# Side-chain replacements in a nanobody designed against ribosomal protein bS6

The target was bS6, a protein of the small ribosomal subunit, from Sediminispirochaeta. The site combined a helical surface with neighbouring β-strands, presenting hydrophobic side chains, charged groups and exposed backbone.

Target sequence: MRTYELTTIFKMSDEEFSKGKEFVSAELEKAGATIKSQEDKGIREFAYPIKKEKRGRYLYLETELNPAKVIDLERAFLLSDSVLKFLFVKKES

Starting nanobody (VHH): QVQLVESGGGSVQPGGSLRLSCVVSGYTSSIRYIGWFRQVPGKGLEWVSGINLSLGSTYYADSVKGRFTISQDNAKNTVYLQMNSLKPEDTAMYYCAADPFMTIDADGFDYWGKGTQVTVSS

The two are predicted to dock like this:
Amino acid sequence: MRTYELTTIFKMSDEEFSKGKEFVSAELEKAGATIKSQEDKGIREFAYPIKKEKRGRYLYLETELNPAKVIDLERAFLLSDSVLKFLFVKKES
Amino acid sequence: QVQLVESGGGSVQPGGSLRLSCVVSGYTSSIRYIGWFRQVPGKGLEWVSGINLSLGSTYYADSVKGRFTISQDNAKNTVYLQMNSLKPEDTAMYYCAADPFMTIDADGFDYWGKGTQVTVSS
């Protein structure tokens, strides 16, 4: 098990943000991850529109999971219409 | 300030191989994902491959999986795309793109190279 910082970016509407957040939480749970913390970082403007969106709503998470599961999560997020962008980064101890 | 320079394009016969390079200069700590895209004139950009520079994880479009390999050399600030078993349908202008975050949507990338041409023909 290792701790990761996960930034996820969603469409701005409350409905789309809630849907995306539920999707991310479900995928993390499926991978056996523990969500240590999460923080709604608010809305930020993109340099270019993403899926016709000019801004996105950012959710920052600290999560603990098996490193072998990260690639499956990244693949699921890349294929999702609910997640505009994301990034896993290893957290230093 | 971030600049991306592709190289390694050229002409090759079907079944041949090429290795593309993407050199990242002016790099800041915010760049954590490199993607390769390709474009046939008159068509949209197609995502080909990507690499999470922080974790080293790699991703491929189904059309290139098993034939293309993306890799990085952090000492040289370079990402490579090794293209094997090339087909005529791989003919395109190839671009590398950089962003703080992962996506397959070309519109989601902040920084782009100028492209390198790959031509596969007999």

All structures and binding outcomes were computed, and none was measured in the laboratory. Residues were numbered sequentially along each chain, without an antibody numbering scheme. Every replacement was made in the binder, and each variant was built on and compared with the reference, the best design up to that point.

## Ser54Thr + Asp99Asn + Pro100Ile

This variant was predicted to bind less tightly than the reference. In CDR3, Asp99 had formed a salt bridge with target Lys85, whereas Pro100 and CDR2's Ser54 only grazed the target. No reliable pose emerged. Neutralising Asp99 was a plausible cause, although it was not tested separately.

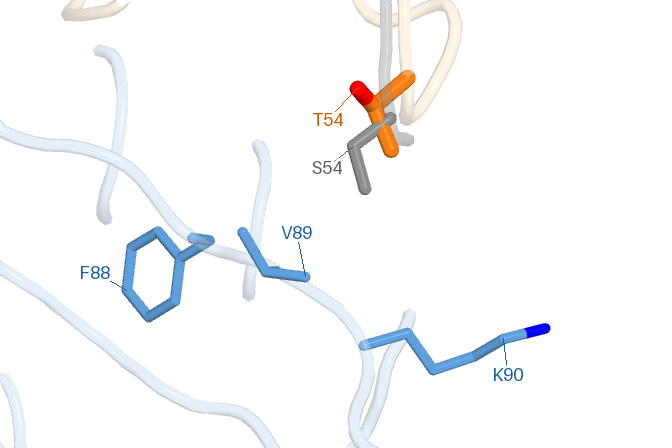
Ser54Thr beside target Phe88, Val89 and Lys90, with the old side chain gray, the new one orange and target residues blue. These views use one predicted model apiece and draw its polar contacts as dashes; the description keeps to bonds found in a majority of the models.

## Asp99Leu

The computed affinity of Asp99Leu came out behind that of the reference, and the variant could not be placed with confidence. Leucine is close to aspartate in size but cannot pair with target Lys85, suggesting that the salt bridge helped position CDR3.

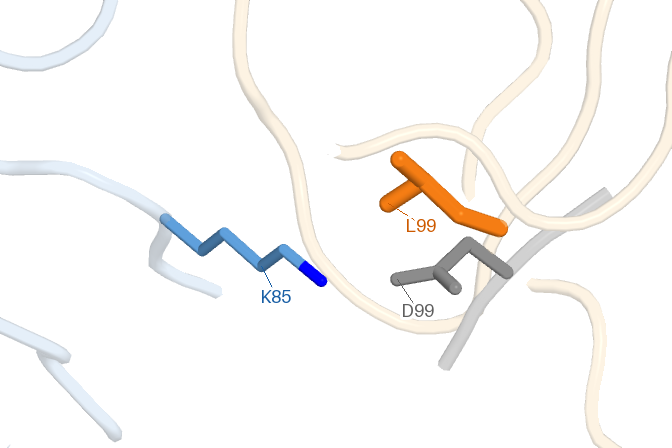
Asp99Leu near target Lys85.

## Pro100Glu + Asp105Glu + Gly108Pro

These CDR3 replacements amounted to a downgrade in predicted binding, with no dependable pose. Pro100 and Asp105 had made marginal contacts, but the backbone of Gly108 had hydrogen-bonded to target Lys85. Proline restricts backbone geometry and may have disturbed that arrangement, though the effects were not separated.

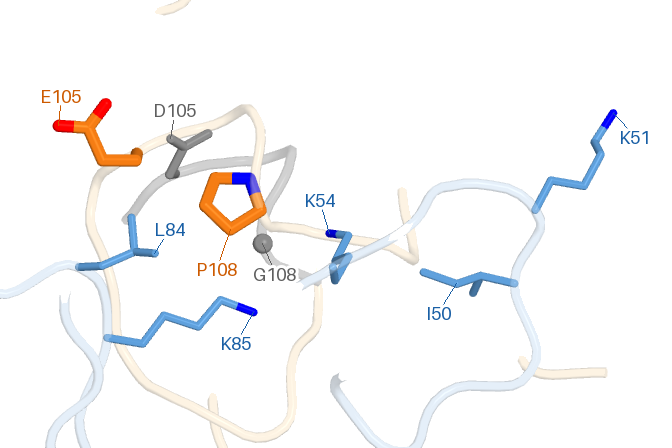
Gly108Pro and Asp105Glu with target Ile50, Lys51, Lys54, Leu84 and Lys85.

## Met102Tyr

The modelled consequence of Met102Tyr for complex formation was a large loss. In CDR3, Met102 had nestled against target Glu74, Leu78, Phe86 and Leu87 and formed a backbone-to-backbone hydrogen bond with Phe86. The variant's pose was uncertain. A broad, rigid ring probably could not fit where flexible methionine lay between helix and strand.

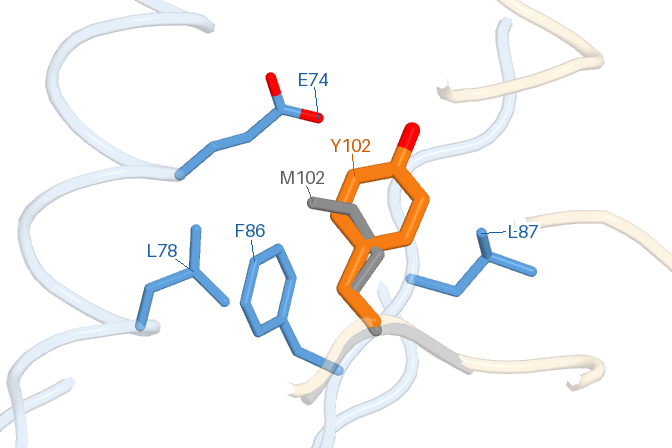
Met102Tyr among target Glu74, Leu78, Phe86 and Leu87.

## Asn52Ile + Leu55Tyr + Asp110Val

For this combination, predicted binding was greatly weakened. In CDR2, Asn52 had hydrogen-bonded to target Glu74 and the Phe88 backbone, and Leu55 had rested on target Tyr4, Phe88 and Lys90. CDR3's Asp110 had been peripheral. No convincing complex formed, so lost polar contacts at position 52 could not be distinguished from crowding at position 55.

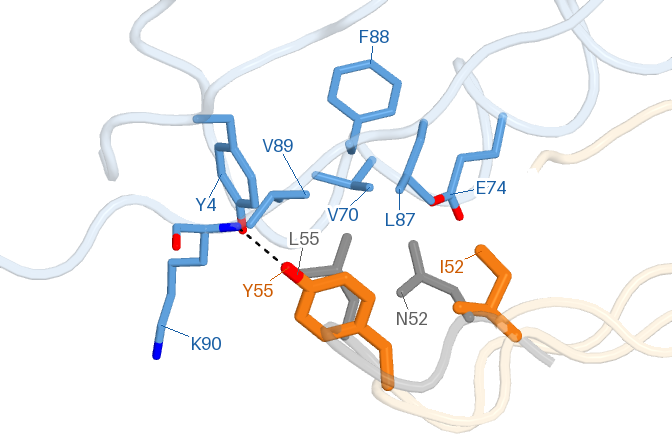
Leu55Tyr and Asn52Ile with target Tyr4, Glu74, Phe88 and Lys90.

## Asn52Val + Ser54Ile + Asp107Leu

With these replacements in place, predicted binding fell sharply and the pose became unreliable. Ser54 and CDR3's Asp107 had only brushed the target. Like isoleucine, valine could not reproduce the side-chain hydrogen bonds of Asn52, which pointed to a preference for polarity there without establishing it.

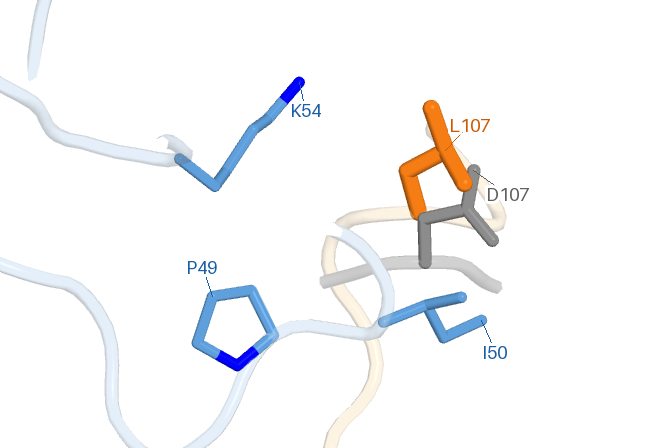
Asp107Leu near target Pro49, Ile50 and Lys54.

## Phe101His

Taken alone, Phe101His was expected to bind less tightly than the reference. In CDR3, Phe101 had covered a strand patch comprising target Thr7, Ile9, Tyr58, Lys85, Phe86 and Leu87. The variant lacked a trustworthy pose, perhaps because the smaller, more polar imidazole suited this largely hydrophobic surface poorly.

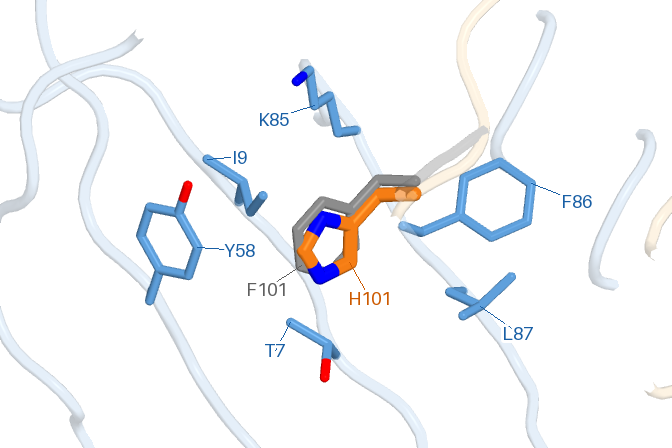
Phe101His over target Thr7, Ile9, Tyr58 and Lys85 to Leu87.

## Asp99Tyr

The predicted affinity of Asp99Tyr came out far behind the reference, again without a settled pose. Tyrosine, like leucine, removed the binder's counter-charge to target Lys85. Its greater bulk might have accounted for the larger penalty.

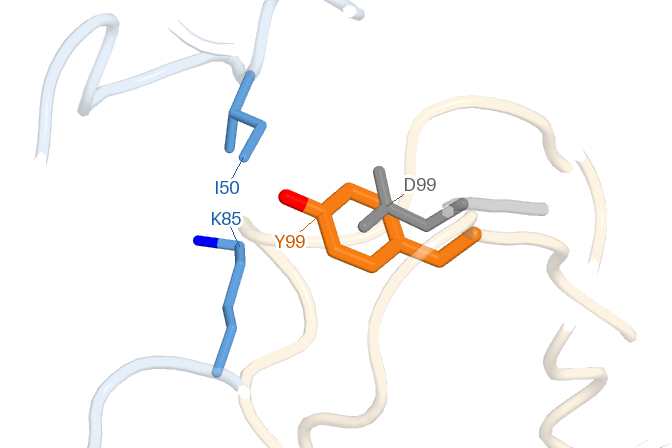
Asp99Tyr near target Ile50 and Lys85.

## Thr103Val

Thr103Val was essentially neutral for predicted binding. In CDR3, Thr103 had hydrogen-bonded to the backbone of target Leu84 and leaned on target Lys85. Valine, similar in shape but lacking the hydroxyl, kept only the packing. The bond from binder Asn52 to the target Phe88 backbone also disappeared, so neither bond seemed indispensable. Thr103 was retained.

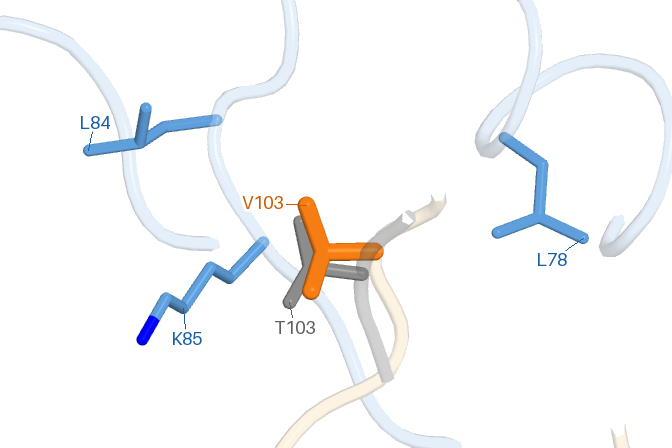
Thr103Val with target Leu78, Leu84 and Lys85.

## Pro100Asn

Pro100Asn made no appreciable difference to modelled complex formation and was not adopted. Both residues only skimmed target Leu87, suggesting that the loop did not depend on proline's rigidity here.

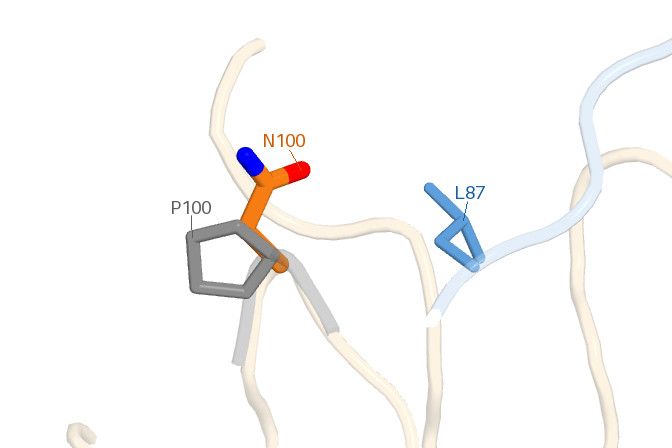
Pro100Asn beside target Leu87.

## Arg32Asn + Tyr59Trp + Asp105Lys

Predicted binding was about unchanged for this variant, and the reference stood. In CDR1, Asn32 preserved the contact of Arg32 with target Leu87, while Lys105 made no persistent contact. In CDR2, Tyr59 had lain against target Ile71, Glu74 and Leu78 and hydrogen-bonded to Glu74. Tryptophan extended the packing to target Arg75 but lost the hydrogen bond, possibly an even trade.

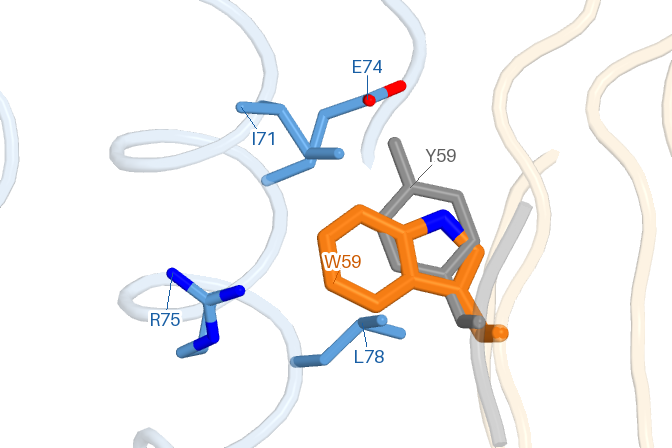
Tyr59Trp against target Ile71, Glu74, Arg75 and Leu78.

## Phe101Tyr + Asp107Glu + Phe109Ser

With these CDR3 replacements, predicted binding fell, and no pose could be assigned confidently. Phe101 had been central to the strand contacts, whereas Asp107 and Phe109 lay at the margin near target Tyr48. Removing the Phe109 ring could have altered the loop's own support, but the contacts did not identify a cause.

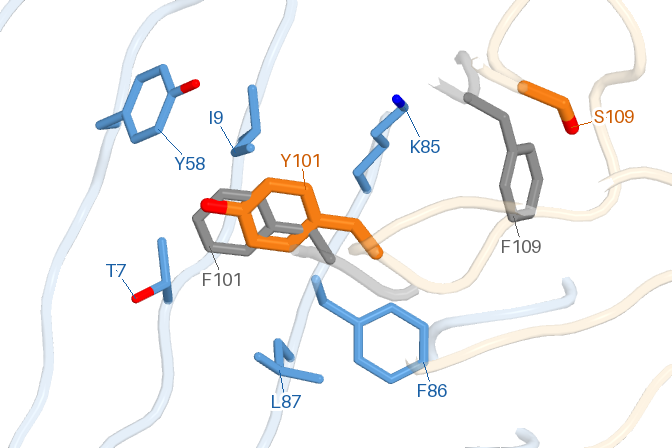
Phe101Tyr and Phe109Ser with target Thr7, Ile9, Tyr58 and Lys85 to Leu87.

## Thr103Gln

On its own, Thr103Gln was expected to bind about as tightly as the reference, and it was not kept. Like valine, glutamine stayed against target Lys85 without bonding to the Leu84 backbone. Binder Leu55 also lost touch with target Lys90. Position 103 thus appeared to accept both polar and nonpolar side chains.

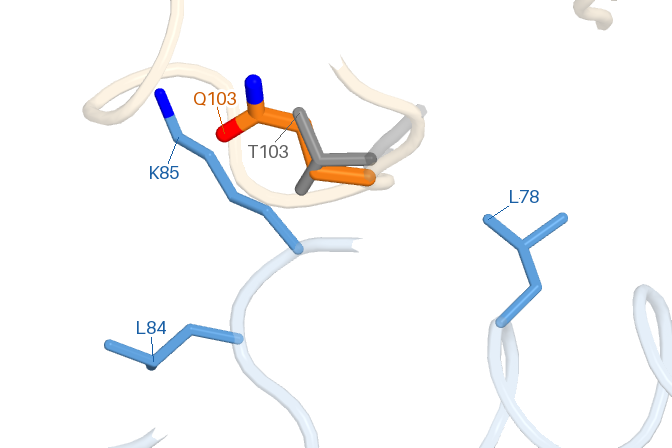
Thr103Gln with target Leu78, Leu84 and Lys85.

## Tyr59His

The computed affinity of Tyr59His came out far ahead, and this variant became the reference. Histidine kept tyrosine's packing on target Ile71, Glu74 and Leu78 and its hydrogen bond to Glu74, while adding contact with Arg75. The backbone of binder framework residue Tyr60 also gained a hydrogen bond to target Arg75.

Tryptophan had reached that arginine too, so the added packing seemed an insufficient explanation. More likely, the compact ring let the framework approach the helix while still satisfying target Glu74.

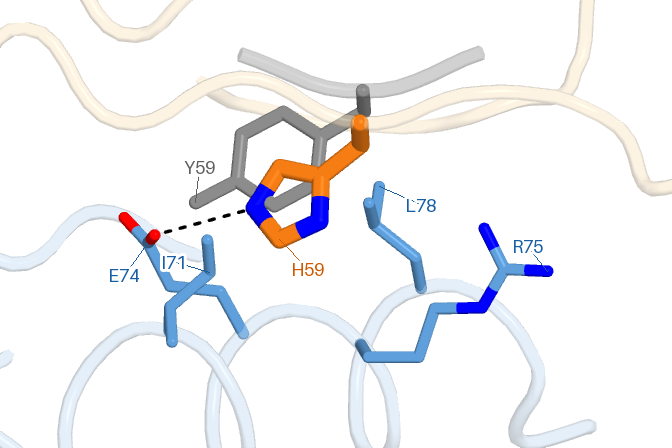
Tyr59His against target Ile71, Glu74, Arg75 and Leu78.

## Phe101Tyr

Introduced into the His59 reference, Phe101Tyr was neutral for predicted binding and was not adopted. Tyrosine preserved the strand contacts except that with target Tyr58, and binder Leu55 lost contact with target Val89. Given the histidine result, a six-membered aromatic ring appeared to suit position 101, with a hydroxyl tolerated in this background.

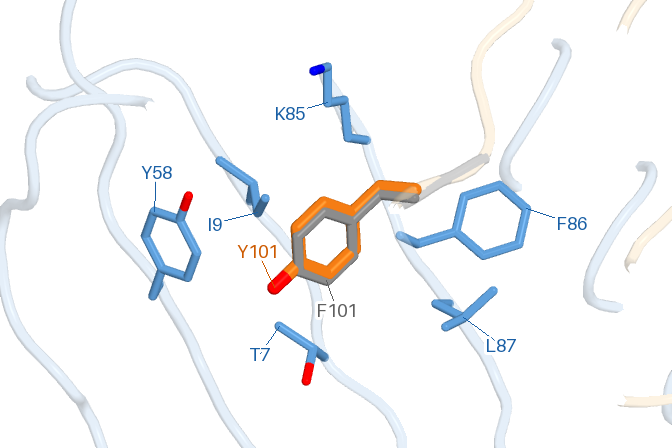
Phe101Tyr over target Thr7, Ile9, Tyr58 and Lys85 to Leu87.

## Tyr33Phe + Asn52Arg + Pro100Glu

The modelled consequence of this combination was a gain in binding, and it became the reference. Arg52 gave up asparagine's hydrogen bond to target Glu74, kept the one to the Phe88 backbone and added packing on Leu87. In CDR1, Phe33 lost tyrosine's faint contact with target Leu78, while Glu100, like proline, only grazed target Leu87.

Elsewhere, binder Ser57 gained packing on target Ile71, Leu55 left target Tyr4 and Val89, and Phe101 left target Tyr58. Arginine's long chain and polar tip may have suited a strand offering both a leucine and exposed backbone, but no replacement could be credited individually.

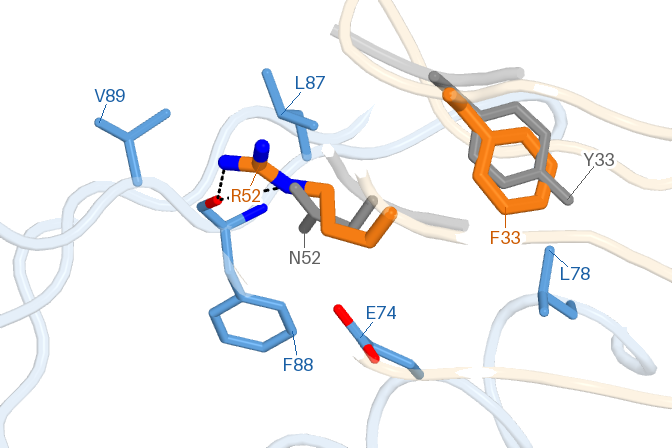
Asn52Arg and Tyr33Phe with target Glu74, Leu78, Leu87, Phe88 and Val89.

## His59Tyr

For the reversion His59Tyr, predicted binding was greatly weakened, so histidine stayed. Tyrosine still hydrogen-bonded to target Glu74 and lay against Arg75 and Leu78, but no longer against Ile71. Target Arg75 lost its hydrogen bond with the binder's Tyr60 backbone and its salt bridge with framework Asp62. An unfavourable approach of binder Lys65 to that arginine also vanished, evidently without compensating. These changes supported the inference that the longer side chain held the framework away from the helix.

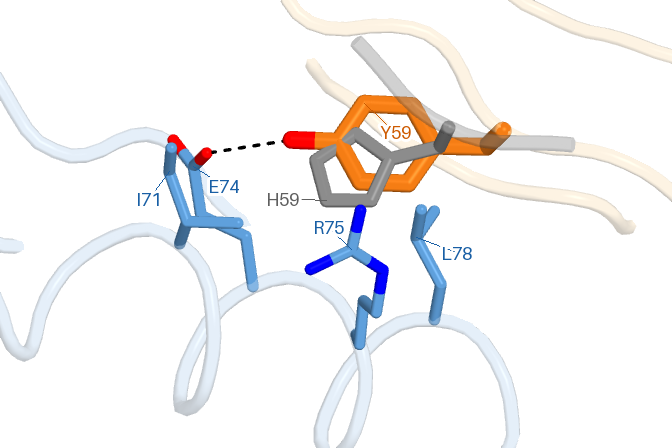
His59Tyr against target Ile71, Glu74, Arg75 and Leu78.

## Glu100Asp + Asp105Asn + Gly108Lys

With these CDR3 replacements in place, predicted binding fell, and they were discarded. Asp100 packed against and hydrogen-bonded to target Tyr48, while position 105 remained without a stable contact. Lys108 kept glycine's backbone bond to target Lys85 and added packing on Leu84 and Lys85. Binder Asp110 reached target Lys51, but His59 lost target Ile71.

The added contacts did not explain the decline. Placing lysine beside target Lys85, or loosening the helix contact, might have outweighed them.

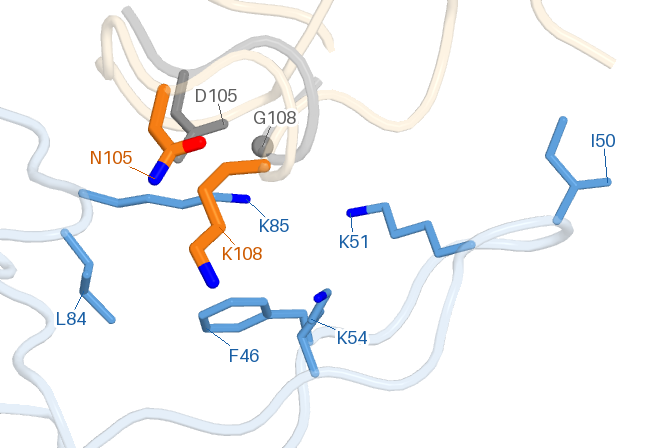
Gly108Lys and Asp105Asn with target Ile50, Lys51, Leu84 and Lys85.

## The final design

The best design carried Tyr33Phe + Asn52Arg + Tyr59His + Pro100Glu. It had a confidently modelled interface and was predicted to bind far better than the starting nanobody.

Final sequence: QVQLVESGGGSVQPGGSLRLSCVVSGYTSSIRFIGWFRQVPGKGLEWVSGIRLSLGSTHYADSVKGRFTISQDNAKNTVYLQMNSLKPEDTAMYYCAADEFMTIDADGFDYWGKGTQVTVSS

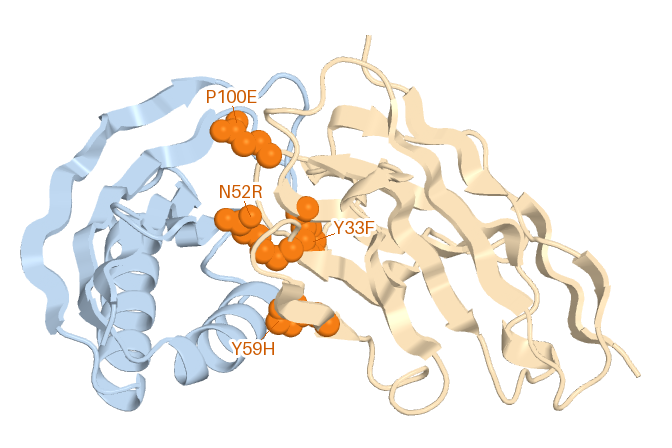
The whole final complex, with the target pale blue, the binder pale orange and side chains that differ from the start shown as orange spheres.

## What the predictions favored against bS6

On the helix, the predictions favored binder His59, a compact hydrogen-bonding ring against target Ile71, Glu74, Arg75 and Leu78. It was accompanied by Ser57 bonding to target Glu74, and by the Tyr60 backbone and Asp62 engaging target Arg75.

On the strands, they favored an acidic residue at binder position 99 facing target Lys85, phenylalanine or tyrosine at 101 over the hydrophobic patch, and flexible methionine at 102 between helix and strand. Evidence from combinations alone supported keeping Gly108 and a polar side chain, such as arginine, at 52. Positions 100 and 103 were more permissive.

The replacements to avoid were leucine or tyrosine at binder position 99, histidine at 101, tyrosine at 102, a return to tyrosine at 59 and, less certainly, isoleucine or valine at 52. Additional peripheral contacts did not ensure better predicted binding, and the clearest gain came from a smaller side chain on the helix.